User: The target is a DUF2288 domain-containing protein from an unclassified Cyanobacterium, possibly just one domain of it. What is the site like for this nanobody?

Target: MSDLKTQLQEQIAEIDWKDLIPHAQRDVIIVVHDNLDLIEVANAIALNDTKTIENLISEQLIQKPNTEQLSQWNSQPTTQFQTVIVQPFVLIKNCQ

Starting nanobody: QVQLQESGGGLVQAGGSLRLSCAASGSNLLYFSMDWDRQAPGKQRELVATITYDGSTNYADSVKGRFTISRDNAKNTVYLQMNSLKPEDTAVYYCNARFSFGGGTLLEYWGQGTQVTVSS

In silico complex, binder last:
Amino acid sequence: MSDLKTQLQEQIAEIDWKDLIPHAQRDVIIVVHDNLDLIEVANAIALNDTKTIENLISEQLIQKPNTEQLSQWNSQPTTQFQTVIVQPFVLIKNCQ
Amino acid sequence: QVQLQESGGGLVQAGGSLRLSCAASGSNLLYFSMDWDRQAPGKQRELVATITYDGSTNYADSVKGRFTISRDNAKNTVYLQMNSLKPEDTAVYYCNARFSFGGGTLLEYWGQGTQVTVSS
């Protein structure tokens, strides 16, 4: 495991939606598909691996929060997410 | 690999119209914001028009009311309808696609440009 992945793994926290709202208001949230490893996605973004990022976007495996998600999470603000920061972005994935 | 290809440029008389197209290949740009920029000889590149992924548009003051940006997501294509063309509109027009957030851009692509020349 690379030093970068180890650092990203140490950052992972489970955060309530209510505490993520300021990041959503700044439009910095990247939603990661539940089937993906959050650290692998964070690592690809941190290294500017454009081919991997391009594929993730085209397959809708990462995306901006959509209107339905925001409405649901705002109505249930204790919904928890695995969260990691890759400045300036905040990556989130539903806890399962 | 995403590639952007502009077309529709050419020579046109002042007062005429042109429609530029920017076709994307290699990936679906549904969630991207798309820009048209232009660069005249000896000038800095300038933003002409923007269309966001949700359809919102913005225009440079110099083209408002004359140019219209639109997108066809099914064809993965962005258009610039240019009416009432002036010699000052002469430039190379570039298509740009960005997947951007409030704090930065995750991906950005540029086309190679298409020449528009407006003569008197």

Advisor: The site combines a helical face carrying Ile53, Glu54 and Ile57 with a hydrophobic patch around Val28, Ile30 and Phe89, bordered by Asp27, Gln60 and Lys64. Numbering is sequential along each chain, with no antibody scheme. All structures and binding changes here are computed predictions, not measurements.

User: The first trial puts phenylalanine in place of the binder's Tyr31, leucine in place of Phe32 and lysine in place of Gly104. Tyr31 hydrogen-bonds to target Gln60, Phe32 rests on Ile57, and Gly104 grazes Pro88 and Phe89. What happens?

Advisor: Predicted affinity is lower, so the start remains the baseline, the best design so far. No reliable pose emerges. Losing the tyrosine hydroxyl may matter, but the mutations cannot be separated.

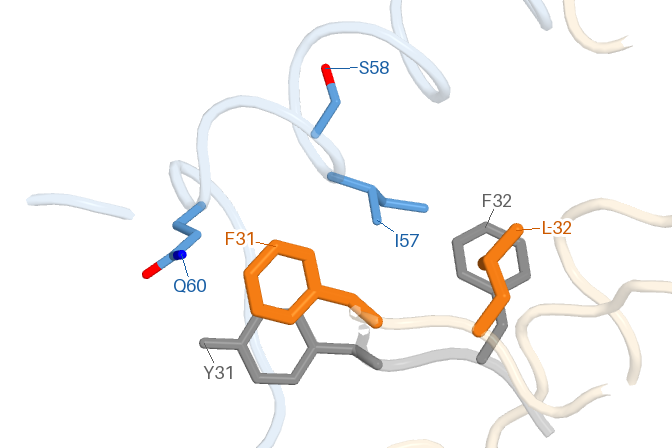
Phenylalanine at 31 and leucine at 32 near target Ile57 and Gln60, with old side chains gray, new ones orange and target residues blue. These views use one predicted model apiece and draw its polar contacts as dashes; the text goes by what most predictions agree on, which may be fewer bonds.

User: What about phenylalanine in place of CDR3's Tyr109, which lies against target Glu54 and hydrogen-bonds to it?

Advisor: It is predicted to be tolerated, with about no change, and the baseline stays. The ring still meets Glu54, suggesting the lost hydrogen bond adds little.

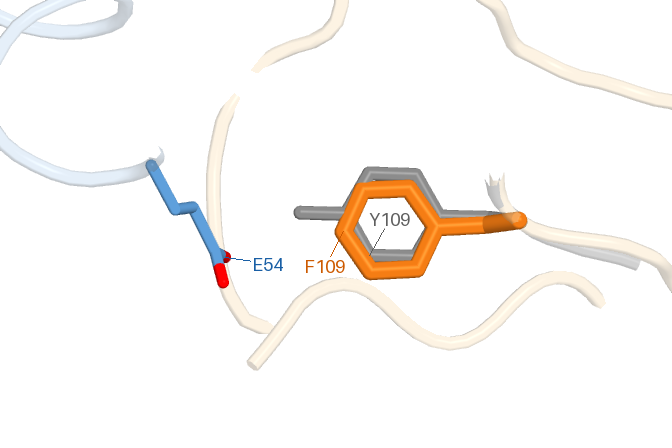
Phenylalanine in place of Tyr109, beside target Glu54.

User: Next come lysine in place of Phe32, tyrosine in place of Phe101, isoleucine in place of Leu106 and phenylalanine in place of Leu107. On the target, Phe32 touches Ile57; Phe101 covers Asp27 through Ile30, Lys64 and Phe89; Leu106 meets Ile45, Ile53 and Phe89; and Leu107 meets Thr50, Ile53, Glu54 and Ile57.

Advisor: The set is predicted to be damaging, and its placement is uncertain. Reshaping so many hydrophobic contacts together may spoil the fit.

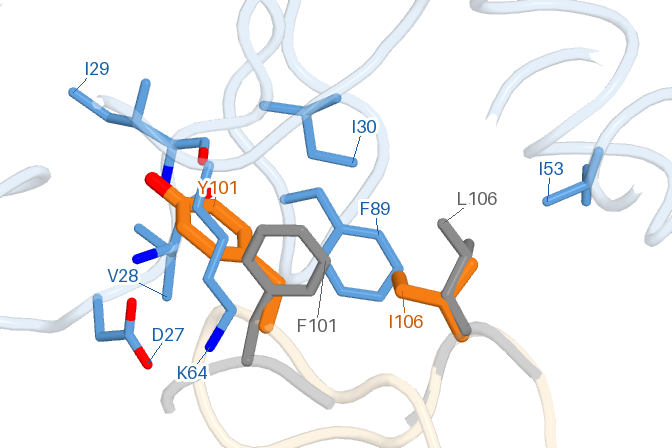
Tyrosine at 101 and isoleucine at 106, overlaid on the baseline's pose near target Val28, Ile53 and Phe89.

User: And leucine alone in place of Phe101, on that hydrophobic patch?

Advisor: Predicted affinity is higher, and this becomes the baseline. Leucine keeps target Asp27, Val28, Ile30 and Phe89 while letting go of Ile29 and Lys64. A compact side chain probably sits more comfortably here.

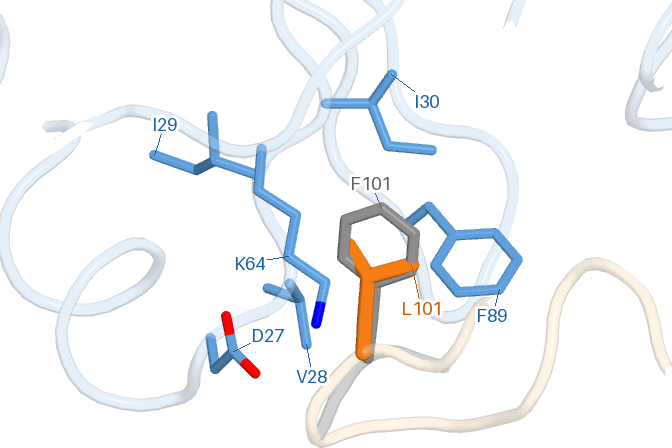
Leucine in place of Phe101, near target Val28, Ile30 and Phe89.

User: How about isoleucine in place of Leu101, which has those contacts?

Advisor: A much weaker binder is expected, with no dependable pose. Isoleucine branches closer to the backbone, which may crowd the patch or distort the loop.

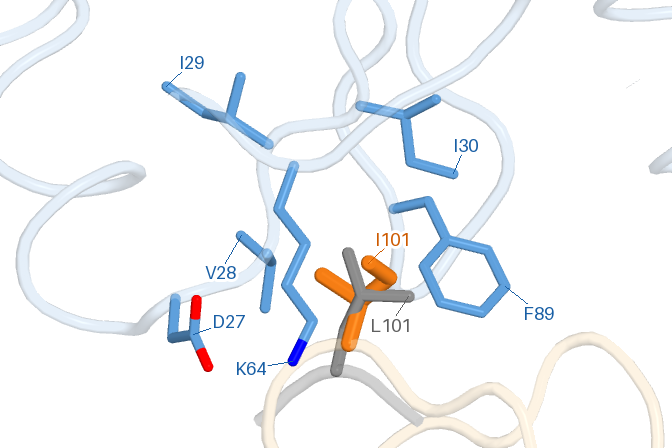
Isoleucine in place of Leu101, near target Val28, Ile30 and Phe89.

User: Consider arginine in place of Tyr31, tyrosine in place of Phe99 and lysine in place of Leu107. They currently touch target Gln60, Ile57 and Lys64, and the helical face, respectively.

Advisor: Predicted affinity is far lower, and the binder cannot be placed reliably. A charge beside target Ile53 and Ile57 is one plausible cause.

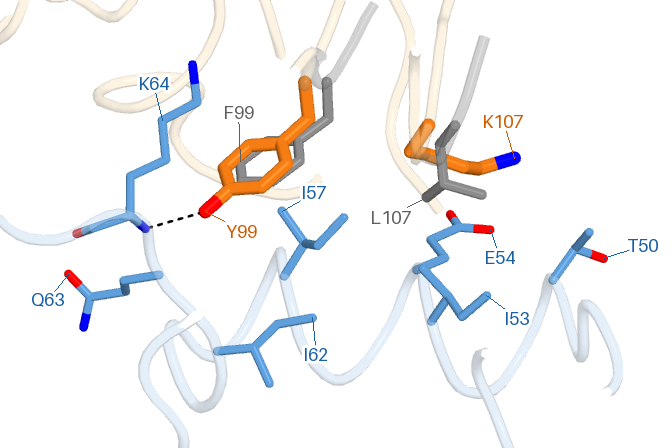
Lysine at 107 and tyrosine at 99, near target Ile53, Ile57 and Lys64.

User: What of histidine in place of Tyr31, tyrosine in place of Phe32, aspartate in place of Ser33 and arginine in place of Ser56? The aromatics touch target Gln60 and Ile57, respectively; neither serine makes steady contact.

Advisor: Together they are predicted to be advantageous, and all join the baseline. His31 touches Ile57 and hydrogen-bonds to Gln60, Tyr32 stays on Ile57, and the binder's Val2 backbone gains a hydrogen bond to Glu54. Asp33 and Arg56 make no steady contact. Polar rings may suit this rim, though no mutation is isolated.

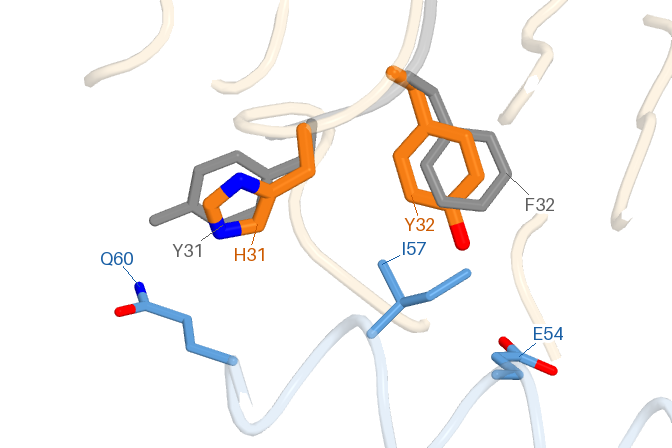
Histidine at 31 and tyrosine at 32, near target Glu54, Ile57 and Gln60.

User: Now take tryptophan in place of Leu30, lysine in place of Tyr53, and glycine in place of both Leu101 and Leu107. The first two brush target Gln60 and Lys64, respectively; the others cover the patch and helix.

Advisor: This is predicted to be severely damaging, leaving no trustworthy pose. Glycines remove hydrophobic packing and loosen the loop, which probably contributes.

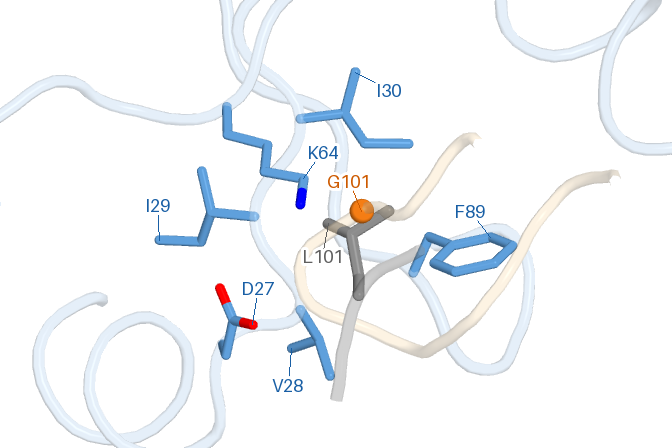
Glycine at 101, overlaid on the baseline's pose near target Val28, Ile30 and Phe89.

User: Suppose we put tryptophan in place of Tyr53, proline in place of Leu101, phenylalanine in place of Gly104 and arginine in place of Leu106. Tyr53 skims target Lys64, Leu101 covers the patch, Gly104 skims Pro88 and Phe89, and Leu106 meets Ile45, Ile53 and Phe89.

Advisor: A weaker binder is expected. Trp53 reaches target Lys64 through Asn66, and Phe104 meets Val28, Pro88 and Phe89. But Pro101 loses Asp27 and Val28, Arg106 keeps only Phe89, and the binder's Ser100 loses its backbone hydrogen bond to Lys64. The added contacts apparently cannot compensate.

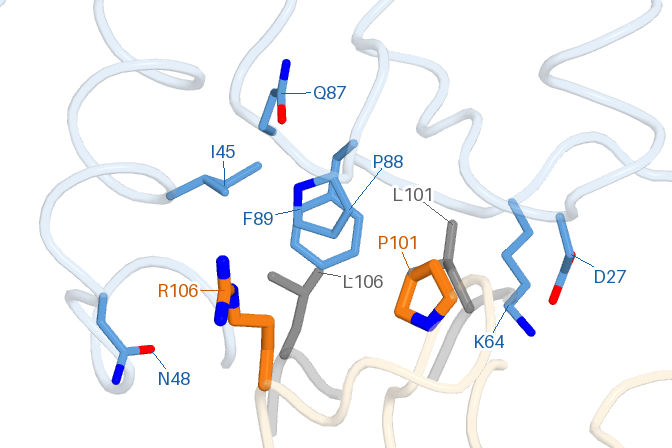
Proline at 101 and arginine at 106, near target Asp27, Ile45, Lys64 and Phe89.

User: What about lysine in place of Leu101 on the patch, serine in place of Leu107 on the helix, and arginine in place of Tyr109, which hydrogen-bonds to target Glu54?

Advisor: Predicted affinity is much lower, with the pose unresolved. Polar side chains likely suit those hydrophobic surfaces poorly.

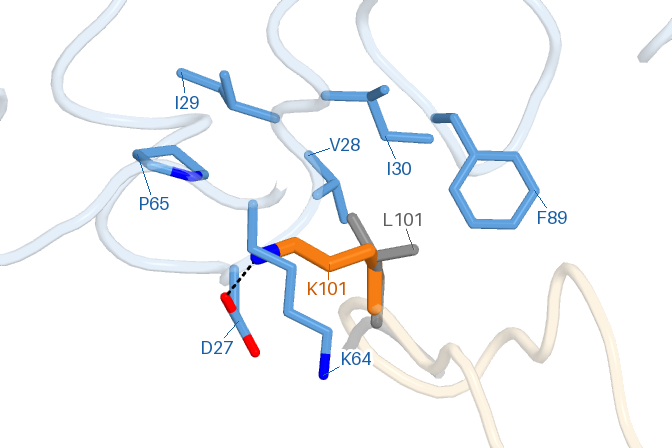
Lysine in place of Leu101, near target Val28, Ile30 and Phe89.

User: And methionine in place of Leu101, which touches target Asp27, Val28, Ile30 and Phe89?

Advisor: It is predicted to be damaging. Methionine keeps those contacts and adds Ile29 and Lys64, as phenylalanine does. Shape seems to matter more than reach.

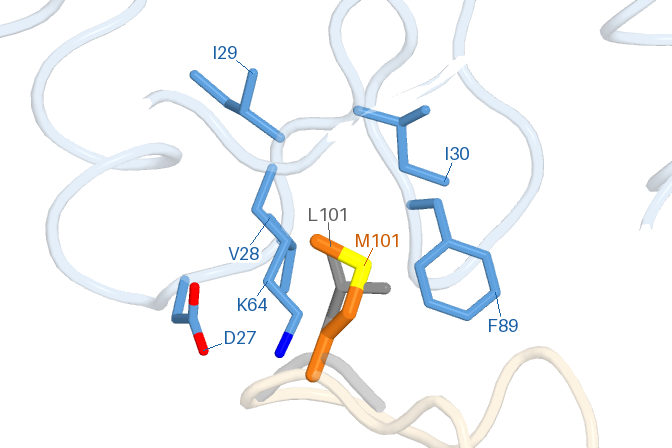
Methionine in place of Leu101, near target Ile29, Lys64 and Phe89.

User: Next are arginine in place of His31, proline in place of Asp33, phenylalanine in place of Leu101 and leucine in place of Gly102. His31 touches target Ile57 and Gln60, Asp33 has no steady partner, Leu101 covers the patch, and Gly102's backbone hydrogen-bonds to Asp27.

Advisor: The variant is expected to be a far weaker binder and has no convincing pose. It undoes the favorable leucine at 101, and a side chain at 102 may obstruct the backbone pairing.

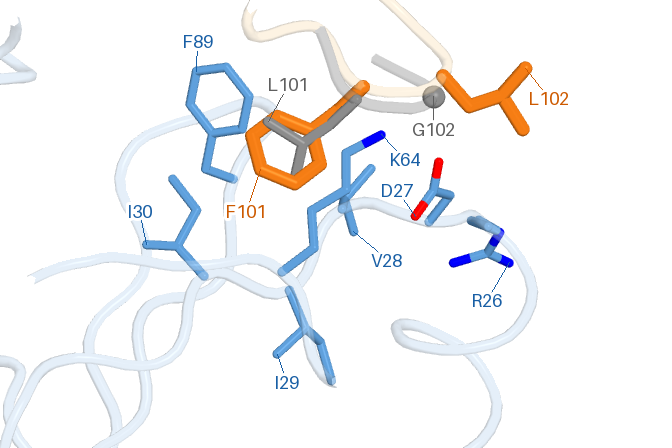
Phenylalanine at 101 and leucine at 102, near target Arg26, Asp27 and Val28.

User: How does glycine fare in place of Phe99, which rests on target Ile57?

Advisor: Predicted affinity is far lower, and no pose is dependable. The ring probably covers Ile57 and may also brace CDR3.

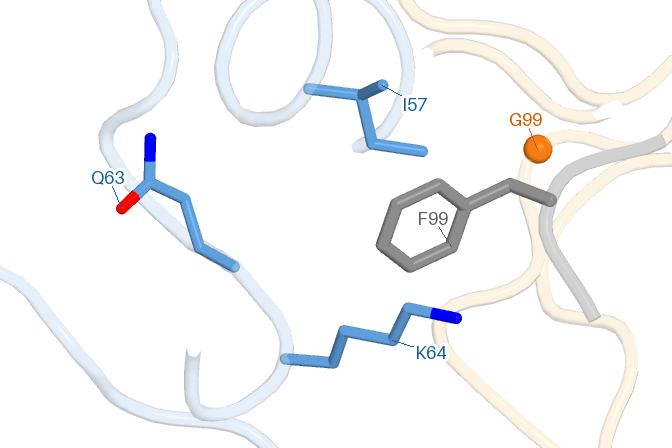
Glycine in place of Phe99, near target Ile57, Gln63 and Lys64.

User: And threonine in place of Ser100, whose backbone hydrogen-bonds to target Lys64?

Advisor: A weaker binder is expected. The hydrogen bond survives, so the contacts don't explain it.

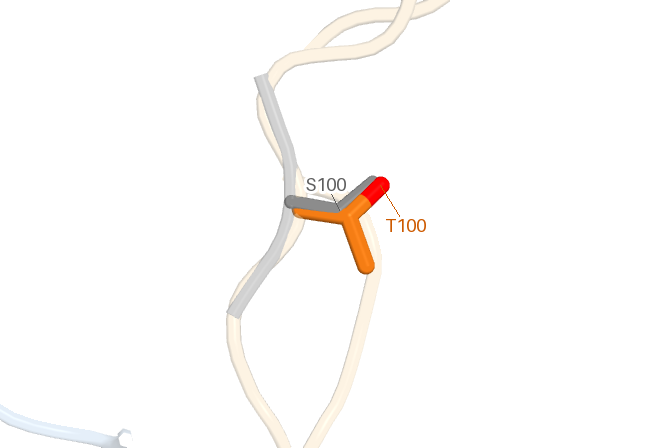
Threonine in place of the binder's Ser100.

User: What about histidine in place of Phe99, against target Ile57?

Advisor: That is predicted to be highly damaging, with no reliable placement. Together with the glycine result, it suggests this spot needs hydrophobic bulk, which a smaller polar ring lacks.

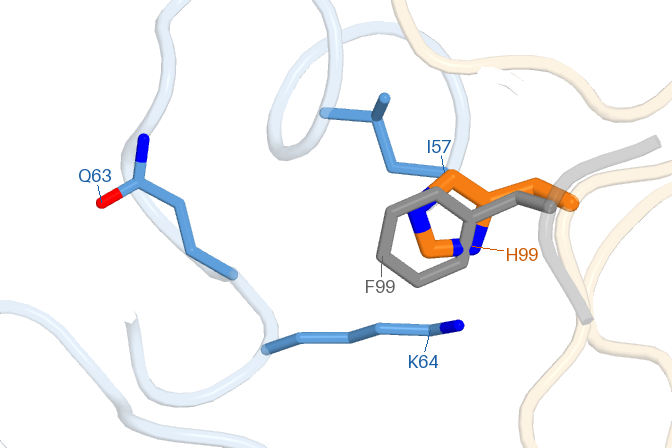
Histidine in place of Phe99, near target Ile57, Gln63 and Lys64.

User: And histidine in place of Arg98, which has no steady target contact?

Advisor: Predicted affinity is higher, and the mutation is carried forward. His98 makes no steady contact either, though the binder's His31 now touches target Ser58. The effect may be indirect, through loop shape or charge.

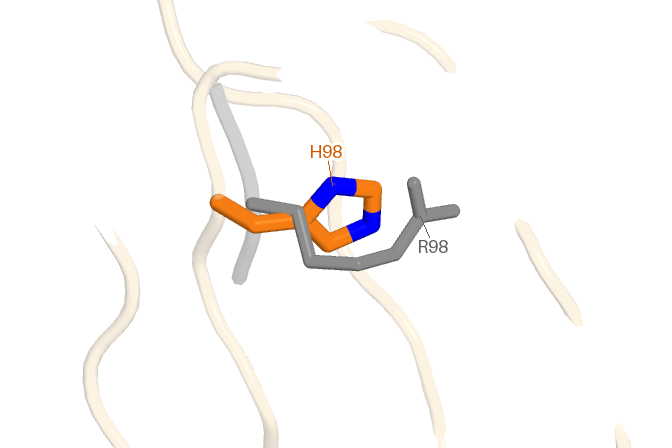
Histidine in place of the binder's Arg98.

User: Consider isoleucine in place of Leu29, valine in place of Met34 and aspartate in place of Glu108. None steadily touches the target.

Advisor: A stronger binder is expected, and the set enters the baseline. The new residues also stay clear, while His31 regains its hydrogen bond to target Gln60 and leaves Ser58. Subtle loop repositioning could be responsible.

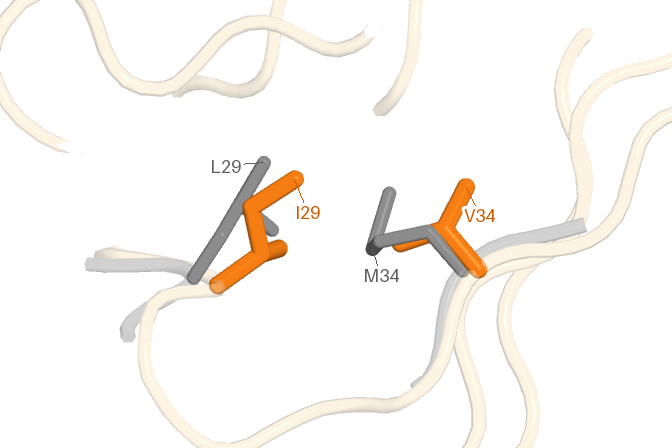
Isoleucine in place of the binder's Leu29 and valine in place of Met34.

User: What about arginine in place of Tyr32, tyrosine in place of Leu101 and aspartate in place of Leu107? They touch target Ile57, the patch and the helical face, respectively.

Advisor: Predicted affinity is lower. Arg32 adds hydrogen bonds to target Ser58 and the Glu54 backbone, but Tyr101 loses Ile30 and Phe89, Asp107 only skims the helix, and His31 loses its bond to Gln60. Lost hydrophobic packing probably outweighs the gains.

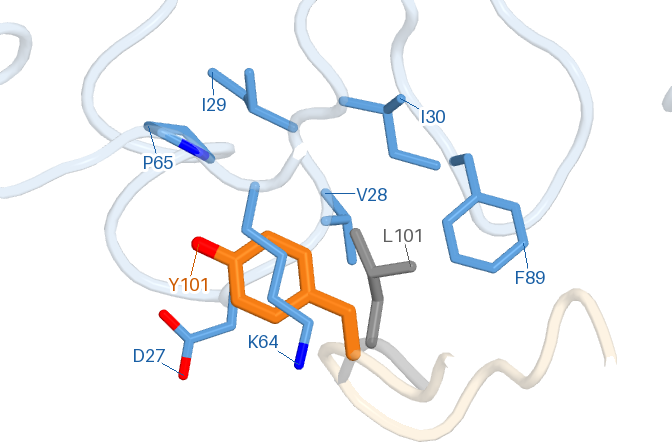
Tyrosine in place of Leu101, near target Val28, Lys64 and Pro65.

User: Which design is best overall, and what does this target want?

Advisor: The baseline that adds Ile29, Val34 and Asp108 is best. It also carries His31, Tyr32, Asp33, Arg56, His98 and Leu101. Its predicted affinity is far higher than the start's, with moderate confidence in the interface.

Final nanobody: QVQLQESGGGLVQAGGSLRLSCAASGSNILHYDVDWDRQAPGKQRELVATITYDGRTNYADSVKGRFTISRDNAKNTVYLQMNSLKPEDTAVYYCNAHFSLGGGTLLDYWGQGTQVTVSS

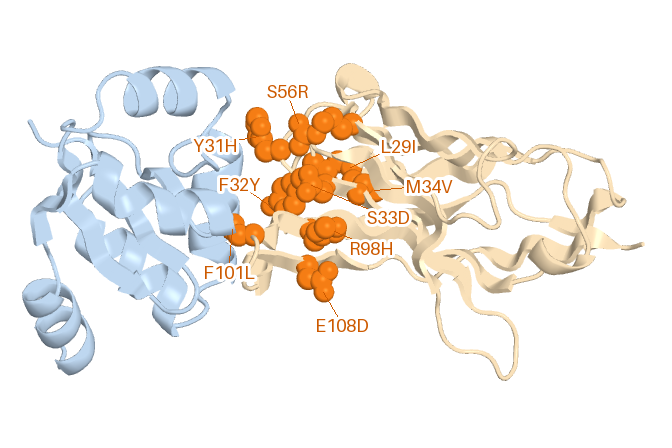
The final complex, with the target pale blue, the binder pale orange and side chains that differ from the start as orange spheres.

The predictions favor a hydrophobic CDR3: phenylalanine at 99 against target Ile57, leucine at 101 on Val28, Ile30 and Phe89, and, on less direct evidence, leucines at 106 and 107 around Ile53. Serine at 100 and glycine at 102 supply backbone hydrogen bonds to target Lys64 and Asp27. At the rim, the favored design pairs His31 with target Gln60, Tyr32 with Ile57, and Asp33 with Lys64 in a salt bridge, while the hydroxyl at 109 appears optional.

The predictions argue against glycine or histidine at 99, threonine at 100, and isoleucine or methionine at 101. Charges at 101, 106 and 107 also look unfavorable, though they appear only alongside other mutations.